User: The target is a PIN domain nuclease from a Candidatus Pacearchaeota archaeon.

Target sequence: MGIGIGTQNRKLCLDTSALIELYTDNEDIVDIVEKRDEICVTPITIFEFGKRKLPLVIIEDINKDHITLTLGYPEIILGLKIFKELVKKGDLINDNDILIGAICIANNVPLLTLNKKHFKKLERFGLKLV

Starting antibody Fv, numbered sequentially along each chain: VH: EVQLVESGGGLVQPGGSLRLSCAASGFTSLGYHMHWVRQAPGKGLEWVARISLFAGKARYADSVKGRFTISADTSKNTAYLQMNSLRAEDTAVYYCSRQNIFRASRFDVWGQGTLVTVSS VL: DIQMTQSPSSLSASVGDRVTITCRASQDIDYNLAWYQQKPGKAPKLLIYSASSLQSGVPSRFSGSRSGTDFTLTISSLQPEDFATYYCQQSYNYPYTFGQGTKVEIK

Co-folded model of the target and the binder:
């Protein structure tokens, strides 16, 4: 078989840190991305990346070239459930990471990030990290 | 329409210099790496150099390190290859190509090439 | 440097034939492999990227696959416009390197 990945989901979602590393020529990140069929971003990722001093046309190209996962009511509710559990355990991470994680969990898409320490706290809620 | 157009090729003596240009149109260059790939007459393809337009980082094949310099002028949407200390084995058609930063294997647009001949 | 060895160097085939070209990498290159078509006097044209992903506008008779360090380009039913030279290229490590090419000729 020519696929070689052997996964049920060949999509990969990027957070802002991973997206920055692609633009700054991190070859290890490129190698991971190369073997996935579809690259996804979240609305949170687009916003965070776009706050940099960049022309908006770059942001438009990212949205056009990749799948933008939605942040709807189900993702918000999952994010709130995660937030409340993290507060209870004293493991709170920032809101944007919770929302990115919730979007990935709800869509069953693994996340590529350079900030694994924060996102590892979301694995018990179903987040898959690359 | 996305296009890449090379220019600056010609006949040059060994030890001489040439500057190649790759003019891009129809796309925003910051989301791409620009590459030079050459093909000697009757031979296969050889990767030469590339520049990351967002990061400003350049990479070179060992055969050209120290002699060739890749650069870009984003205001003119143009990449350059400065070739110094030219040798007979540098004789080739030089192509420029773009590569989307997300897919190292995806050189999706190529120019038509410019011929460089290094001969006495 | 990573060596890419193509096989065969040339082949003769008829319209309608199934054509298979292989490329072997000298080390693991993951999925960082592309296939190009080149006709005389023309620039290379991308067919396949990421080992098996079909470039937009390329006919579905072209496909790519990977088994370890062995990569295969398949043309399921050869057409007159497919007579050309085909190259593989690895993009796993710099310098990026190409196979030596496979010329597909009319039988």
């Amino acid at each position: 078989m020519g696929i070689g990945i052997g996964t049920q989901n060949r999509k990969l979602c990027l957070d802002t840190s991973a997206l920055i590393e692609l633009y700054t020529d991190n070859e290890d990140i490129v190698d991971i991305v190369e073997k996935r069929d579809e690259i996804c971003v979240t609305p949170i990722t687009i916003f965070e990346f776009g706050k940099r001093k960049l022309p908006l046309v770059i942001i438009e190209d990212i949205n056009k070239d990749h799948i933008t996962l939605t942040l709807g009511y189900p993702e918000i509710i999952l994010g709130l459930k995660i937030f409340k559990e993290l507060v209870k355990k004293g493991d709170l991470i920032n809101d944007n990471d919770i929302l990115i994680g919730a979007i990935c969990i709800a869509n069953n898409v693994p996340l590529l990030t350079l900030n694994k320490k924060h996102f590892k706290k979301l694995e018990r809620f179903g987040l898959k990290l690359v | 329409e996305v296009q890449l157009v090379e220019s600056g090729g010609g006949l040059v003596q060994p030890g001489g210099s040439l500057r190649l240009s790759c003019a891009a149109s129809g796309f925003t260059s910051l989301g791409y790496h620009m590459h030079w790939v050459r093909q000697a007459p009757g031979k296969g393809l050889e990767w030469v150099a590339r520049i990351s337009l967002f990061a400003g980082k350049a990479r070179y094949a060992d055969s050209v390190k120290g002699r060739f310099t890749i650069s870009a002028d984003t205001s003119k949407n143009t990449a350059y290859l400065q070739m110094n200390s030219l040798r007979a084995e540098d004789t080739a058609v030089y192509y420029c190509s773009r590569q989307n930063i997300f897919r190292a294997s995806r050189f999706d647009v190529w120019g038509q090439g410019t011929l460089v001949t290094v001969s006495s | 440097d990573i060596q890419m060895t193509q096989s065969p160097s040339s082949l003769s085939a008829s319209v309608g034939d199934r054509v298979t070209i292989t490329c072997r990498a000298s080390q693991d290159i993951d999925y960082n492999l592309a296939w190009y078509q080149q006709k005389p006097g023309k620039a290379p044209k991308l067919l396949i990227y990421s080992a098996s992903s079909l470039q937009s506008g390329v006919p579905s008779r072209f496909s790519g696959s990977r088994s370890g360090t062995d990569f295969t380009l398949t043309i399921s039913s050869l057409q007159p416009e497919d007579f050309a030279t085909y190259y593989c290229q690895q993009s796993y490590n710099y310098p990026y390197t190409f196979g030596q090419g496979t010329k597909v000729e009319i039988k």

Reply: Every structure and binding outcome discussed here is a computational prediction, not a measurement.

User: What does heavy-chain H33Y do?

Reply: It is predicted to improve binding and joins the parent sequence. In CDR-H1, His33 hydrogen-bonds to target Asp25, whereas tyrosine only grazes that area. The antibody shifts, bringing heavy-chain Thr28, Ser52 and Phe54 against target Asp61, Asp25 and Ile58, respectively, so the benefit may come from repositioning.

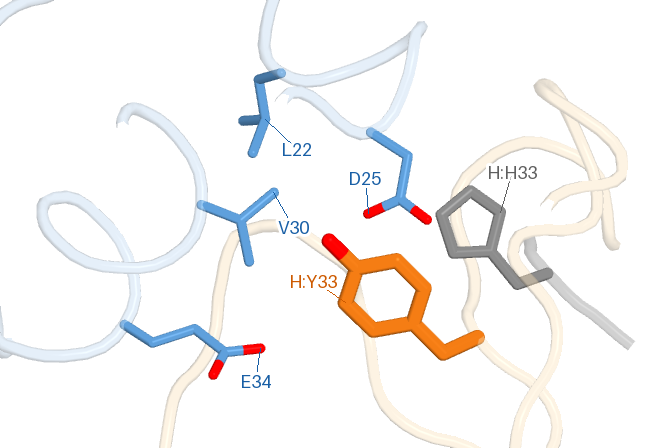
Heavy-chain H33Y, with the old side chain gray, the new one orange, and target Leu22, Asp25, Val30 and Glu34 blue. In every panel, a dashed line is a polar contact in that particular model; the discussion ignores those that don't recur across predictions.

User: What about heavy-chain L30R with light-chain D30W and S91L?

Reply: This variant ranks far lower and is dropped. Heavy-chain Arg30 still lies against target Ile58, placing a charge beside a hydrophobic residue. Light-chain Trp30 reaches target Ile5, Gly6 and Lys35, while light-chain position 91 stays marginal. Heavy-chain Thr28 and Phe54 lose some packing, but no single edit can be blamed.

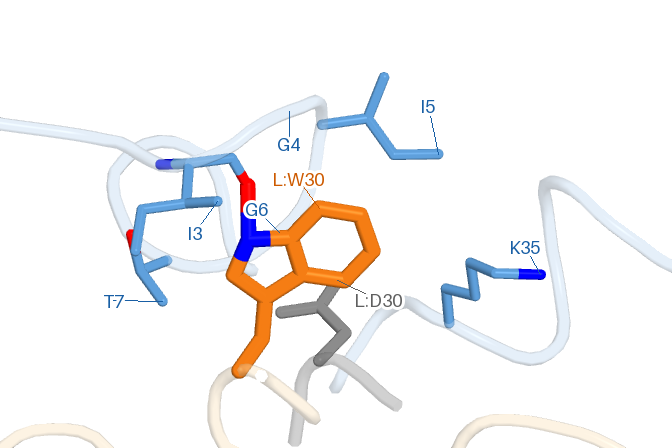
Light-chain D30W with target Ile5, Gly6 and Lys35.

User: And heavy-chain S105N?

Reply: It is predicted to be neutral, so serine stays. Neither side chain makes a stable contact with the target from this CDR-H3 position in the current parent sequence.

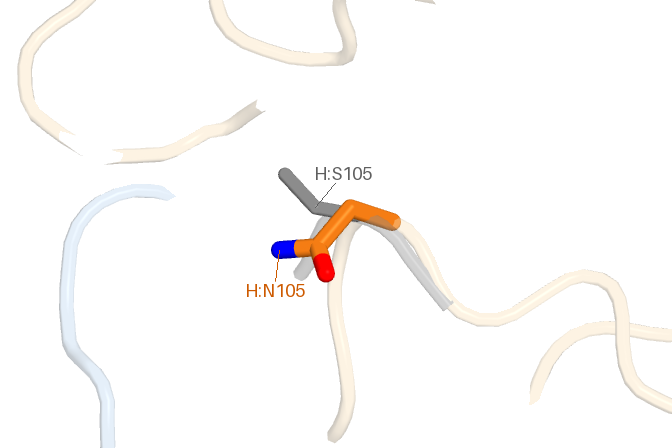
Heavy-chain S105N, with no target residue near enough to draw.

User: How does heavy-chain S52N fare?

Reply: It ranks level with the parent sequence and is not kept. In CDR-H2, asparagine retains the packing against target Asp25 and adds a hydrogen bond to the backbone of target Tyr23. Heavy-chain Lys57 loses its bond to the target backbone, which may offset that gain.

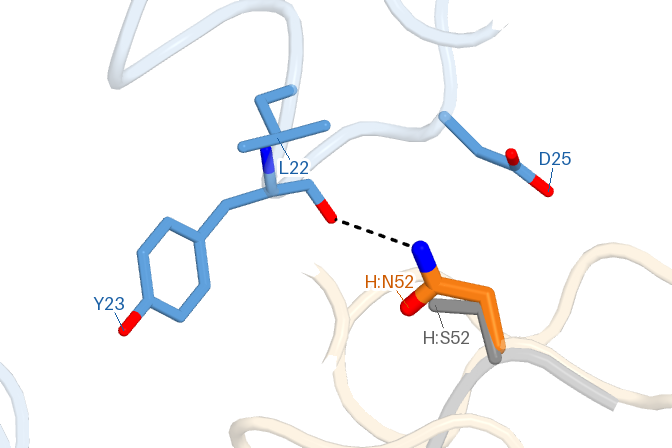
Heavy-chain S52N with target Leu22, Tyr23 and Asp25.

User: What happens with heavy-chain F102M?

Reply: Predicted binding is about the same, and phenylalanine stays. This CDR-H3 residue sits among target Leu19, Leu22, Tyr23 and Ile39. Methionine covers the same hydrophobic patch and also reaches target Ile62 and His66, suggesting that a flexible nonpolar side chain can stand in for the ring.

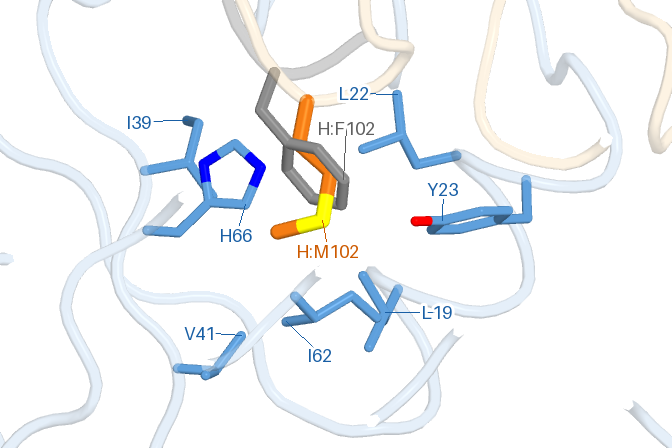
Heavy-chain F102M with target Leu19, Leu22, Tyr23, Ile39, Ile62 and His66.

User: And heavy-chain G31S?

Reply: This edit comes out ahead in the prediction and is carried forward. Glycine in CDR-H1 scarcely reaches target Tyr23, while serine rests against it and forms a hydrogen bond. A small hydroxyl-bearing side chain plausibly suits the tyrosine's polar edge. Nearby, heavy-chain Ser29 gains a hydrogen bond to target Asp61 as heavy-chain Thr28 loses its packing.

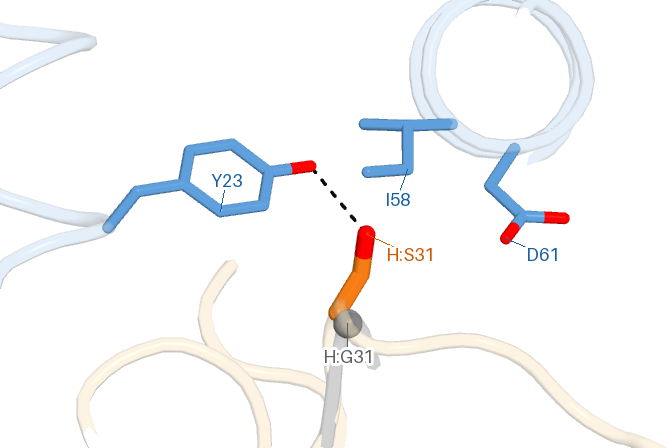
Heavy-chain G31S with target Tyr23, Ile58 and Asp61.

User: What about heavy-chain Q99N, I101V and R103T together?

Reply: They are predicted to impair binding severely and are discarded. All three shorten CDR-H3 side chains. Val101 still meets target Leu22 and Tyr23, but Asn99 loses the hydrogen bond to target Glu34, and Thr103 loses the one to the backbone of target Asp65. Lost polar reach is a likely explanation, though the edits are not separated.

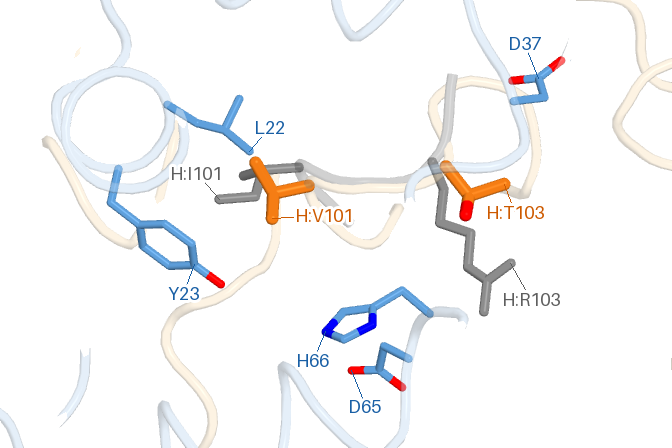
Heavy-chain I101V and R103T with target Leu22, Tyr23 and Asp65.

User: How about heavy-chain F102L and R106Y with light-chain N93F?

Reply: The variant ranks lower, so the parent sequence stands. Heavy-chain Leu102 keeps much of the hydrophobic patch but leaves target Ile39, and heavy-chain Tyr106 lacks arginine's hydrogen bond to the backbone of target Asp37. Light-chain position 93 remains peripheral. Heavy-chain Ser31 also trades target Tyr23 for Asp61, so several losses could contribute.

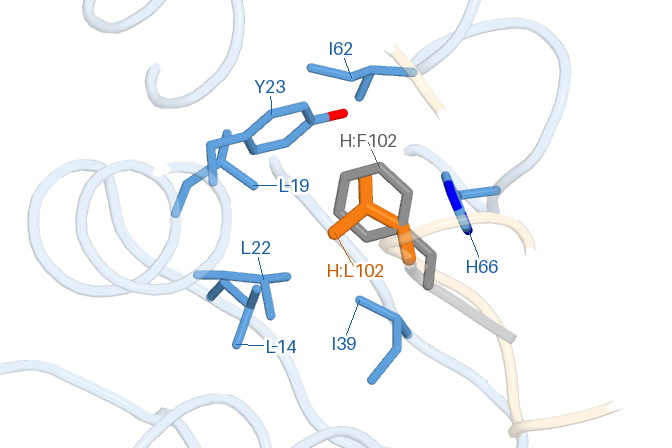
Heavy-chain F102L with target Leu19, Leu22, Tyr23, Ile39 and His66.

User: What do heavy-chain L30F, Y32R and F54N do?

Reply: They come out far behind in the prediction and are not kept. Phe30 spreads from target Ile58 onto Tyr23 and Ile62, and Arg32 gains a salt bridge to target Asp65. However, Asn54 swaps packing against target Tyr23, Leu54 and Ile58 for a backbone hydrogen bond. The antibody shifts and heavy-chain Ser31 leaves target Tyr23, so the new contacts apparently cannot make up for the old.

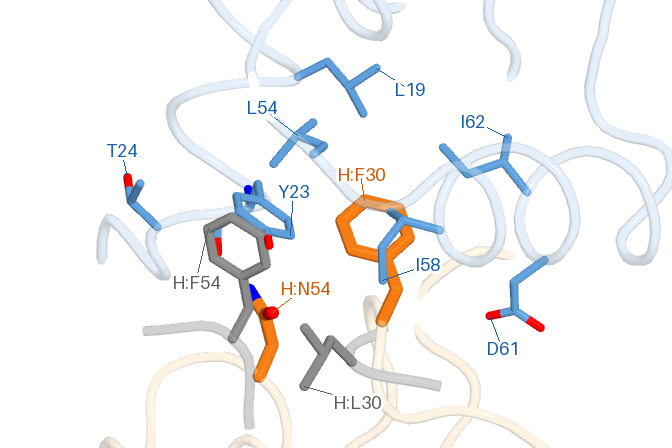
Heavy-chain L30F and F54N with target Tyr23, Leu54, Ile58 and Ile62.

User: And heavy-chain A104P and S105N with light-chain S52T?

Reply: This combination is predicted to be beneficial, and all three edits enter the parent sequence. Where heavy-chain Ala104 meets only target Glu34, proline also lies against Val33 and Arg36. Heavy-chain Asn105 now hydrogen-bonds to target Asp37, while light-chain Thr52 stays at the fringe. Heavy-chain Phe102 gains a backbone-to-backbone hydrogen bond with target Ile39, and heavy-chain Arg103 a salt bridge to target Asp65. Since S105N alone is neutral in an earlier parent sequence, the rigid proline may shape CDR-H3 so that its neighbors engage.

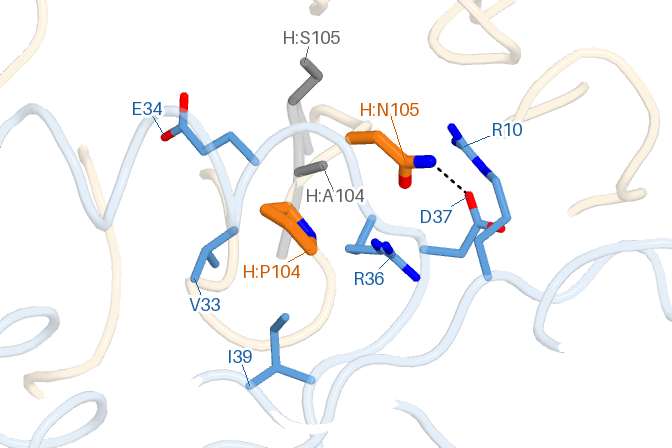
Heavy-chain A104P and S105N with target Val33, Glu34, Arg36 and Asp37.

User: What about heavy-chain S31Y with light-chain N32Q and T52Y?

Reply: These edits are predicted to be deleterious and are left out. Heavy-chain Tyr31 reaches target Asp61 and Asp65 but gives up serine's hold on target Tyr23, which heavy-chain Phe102 also leaves. Light-chain Gln32 preserves asparagine's contacts, and light-chain Tyr52 hardly meets the target. Disengagement from target Tyr23 is a plausible cause.

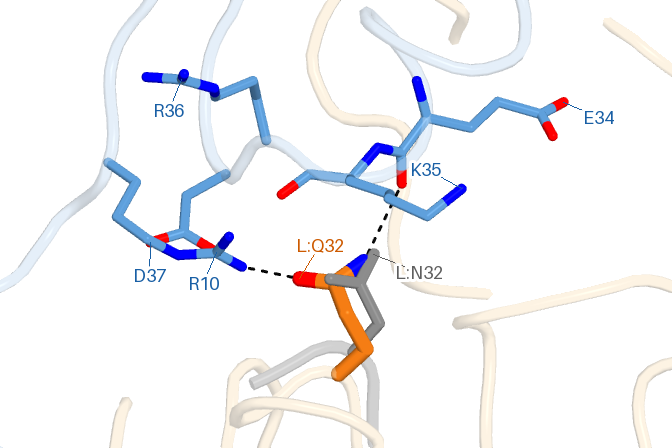
Light-chain N32Q with target Arg10, Glu34 and Lys35.

User: How do heavy-chain N105S and R106G with light-chain Y96F fare?

Reply: They rank much lower, leaving the parent sequence unchanged. Heavy-chain positions 105 and 106 both lose their hydrogen bonds to target Asp37, and light-chain Phe96 lacks the hydroxyl that bonds to target Glu34. Heavy-chain Arg103 also releases target Asp65. Together, the edits appear to dismantle a polar network along this acidic surface.

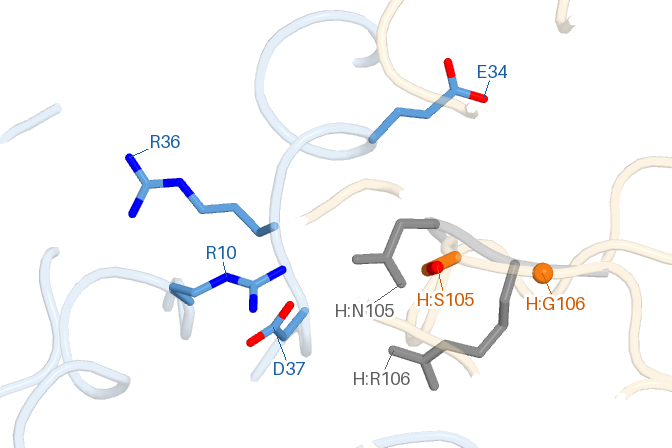
Heavy-chain N105S and R106G with target Arg10, Glu34, Arg36 and Asp37.

User: And heavy-chain N105V alone?

Reply: It is predicted to impair binding, so asparagine stays. Valine's nonpolar side chain cannot hydrogen-bond to target Asp37. Heavy-chain Arg106 loses its bond to that residue too, and heavy-chain Arg103 its salt bridge to target Asp65. With proline beside it, Asn105 seems to support the surrounding loop contacts.

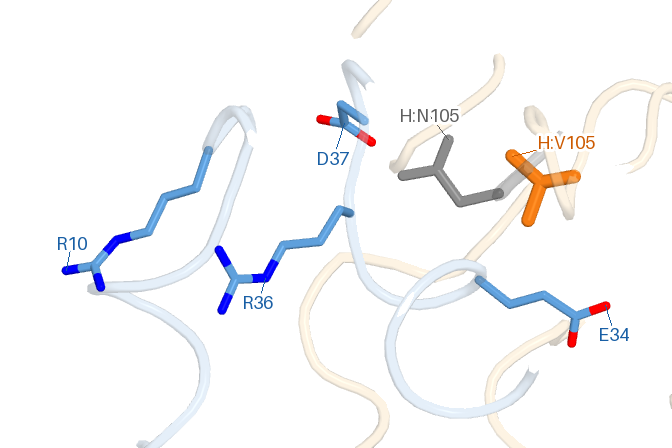
Heavy-chain N105V with target Arg10, Glu34, Arg36 and Asp37.

User: What about heavy-chain I101V with light-chain Y31F and Y96R?

Reply: The variant comes out about even in the prediction and is not adopted. Heavy-chain Val101 keeps target Leu22 but loses Tyr23, and light-chain position 31 still only brushes target Arg10. Light-chain Arg96 replaces a hydrogen bond to target Glu34 with a salt bridge. The edits may each be tolerated, or their effects may cancel.

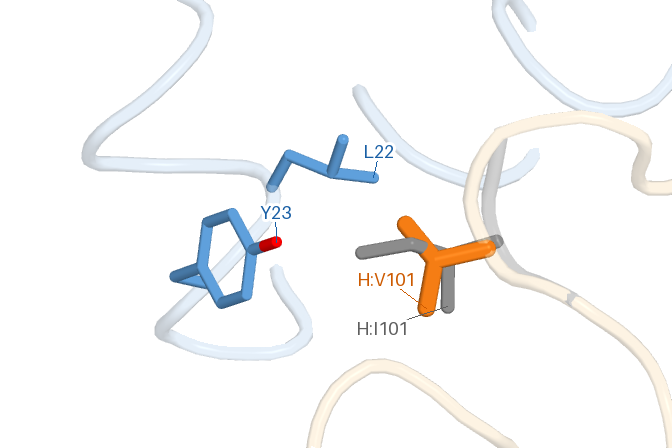
Heavy-chain I101V with target Leu22 and Tyr23.

User: What happens with heavy-chain F102W and N105T plus light-chain D30W?

Reply: They are predicted to be strongly deleterious, and none is kept. Heavy-chain Trp102 retains most of phenylalanine's contacts, but heavy-chain Thr105 loses the hydrogen bond to target Asp37. Light-chain Trp30 gives up aspartate's salt bridge to target Arg10. These polar losses could explain the result, although a cost from the larger ring at heavy-chain 102 cannot be excluded.

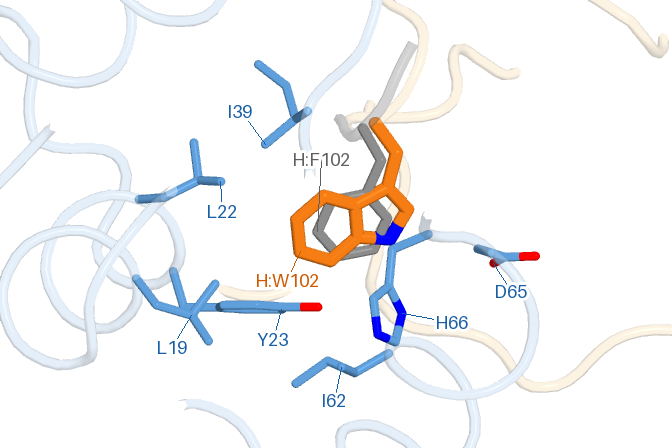
Heavy-chain F102W with target Leu19, Leu22, Tyr23, Ile39 and Ile62.

User: And heavy-chain P104G?

Reply: It falls far behind in the prediction, so proline stays. Glycine loses the packing against target Val33, Glu34 and Arg36. Hydrogen bonds from heavy-chain Asn105 to target Asp37 and light-chain Asn32 to target Arg10 also disappear. This suggests that proline supplies both contact surface and a backbone restraint that flexible glycine cannot.

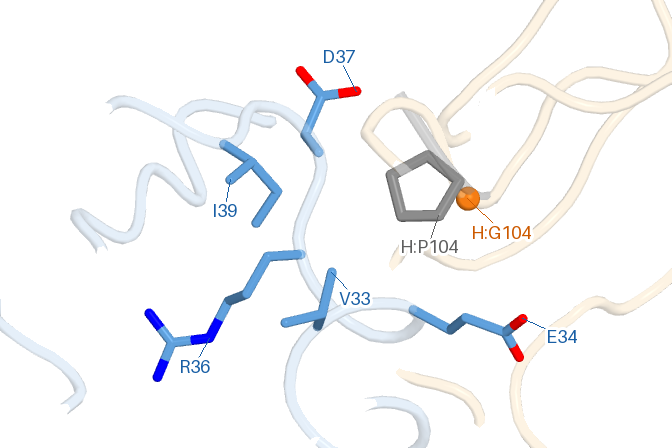
Heavy-chain P104G with target Val33, Glu34, Arg36 and Asp37.

User: Which design ranks highest overall?

Reply: The one carrying heavy-chain G31S, H33Y, A104P and S105N with light-chain S52T. It ranks far higher than the starting antibody, and its interface is predicted with confidence.

Its sequence: VH: EVQLVESGGGLVQPGGSLRLSCAASGFTSLSYYMHWVRQAPGKGLEWVARISLFAGKARYADSVKGRFTISADTSKNTAYLQMNSLRAEDTAVYYCSRQNIFRPNRFDVWGQGTLVTVSS VL: DIQMTQSPSSLSASVGDRVTITCRASQDIDYNLAWYQQKPGKAPKLLIYSATSLQSGVPSRFSGSRSGTDFTLTISSLQPEDFATYYCQQSYNYPYTFGQGTKVEIK

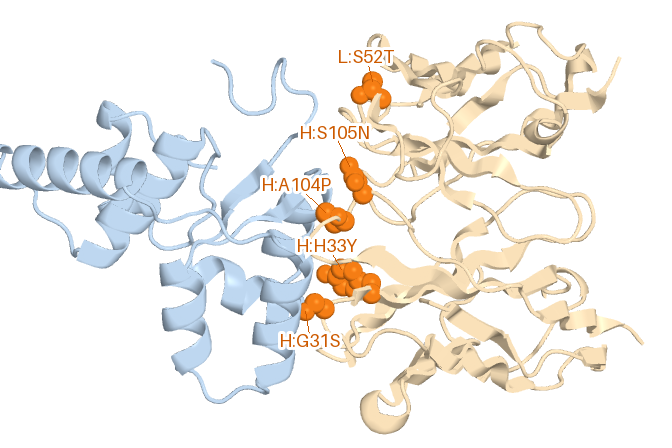
The final complex, with the target pale blue, the binder pale orange and side chains that differ from the start as orange spheres.

User: What does this target want from a binder?

Reply: The predictions favor a hydrophobic center with polar contacts around it. Heavy-chain Ile101 and Phe102 cover the patch around target Leu19, Leu22, Tyr23, Ile39 and Ile62, with methionine tolerated at 102. Heavy-chain Leu30 and Phe54 add nonpolar packing nearby. The heavy chain also does better with a small hydrogen-bonding serine at 31, facing target Tyr23, and with tyrosine at 33, probably for positioning.

In CDR-H3, the predictions favor rigid Pro104 beside Asn105, with Asn105 and Arg106 bonding to target Asp37 and Arg103 pairing with target Asp65. Light-chain Asp30 and Asn32 supply partners for target Arg10, and light-chain Tyr94 and Tyr96 donate hydrogen bonds to target Glu34.

Single edits argue against glycine at heavy-chain 104 and valine at 105. Combined edits argue, less specifically, against replacing the CDR-H3 arginines, making heavy-chain 30 or 54 polar, or putting bulky rings at heavy-chain 31 or light-chain 30. New contacts are not enough to improve predicted binding when they come with losses across this network.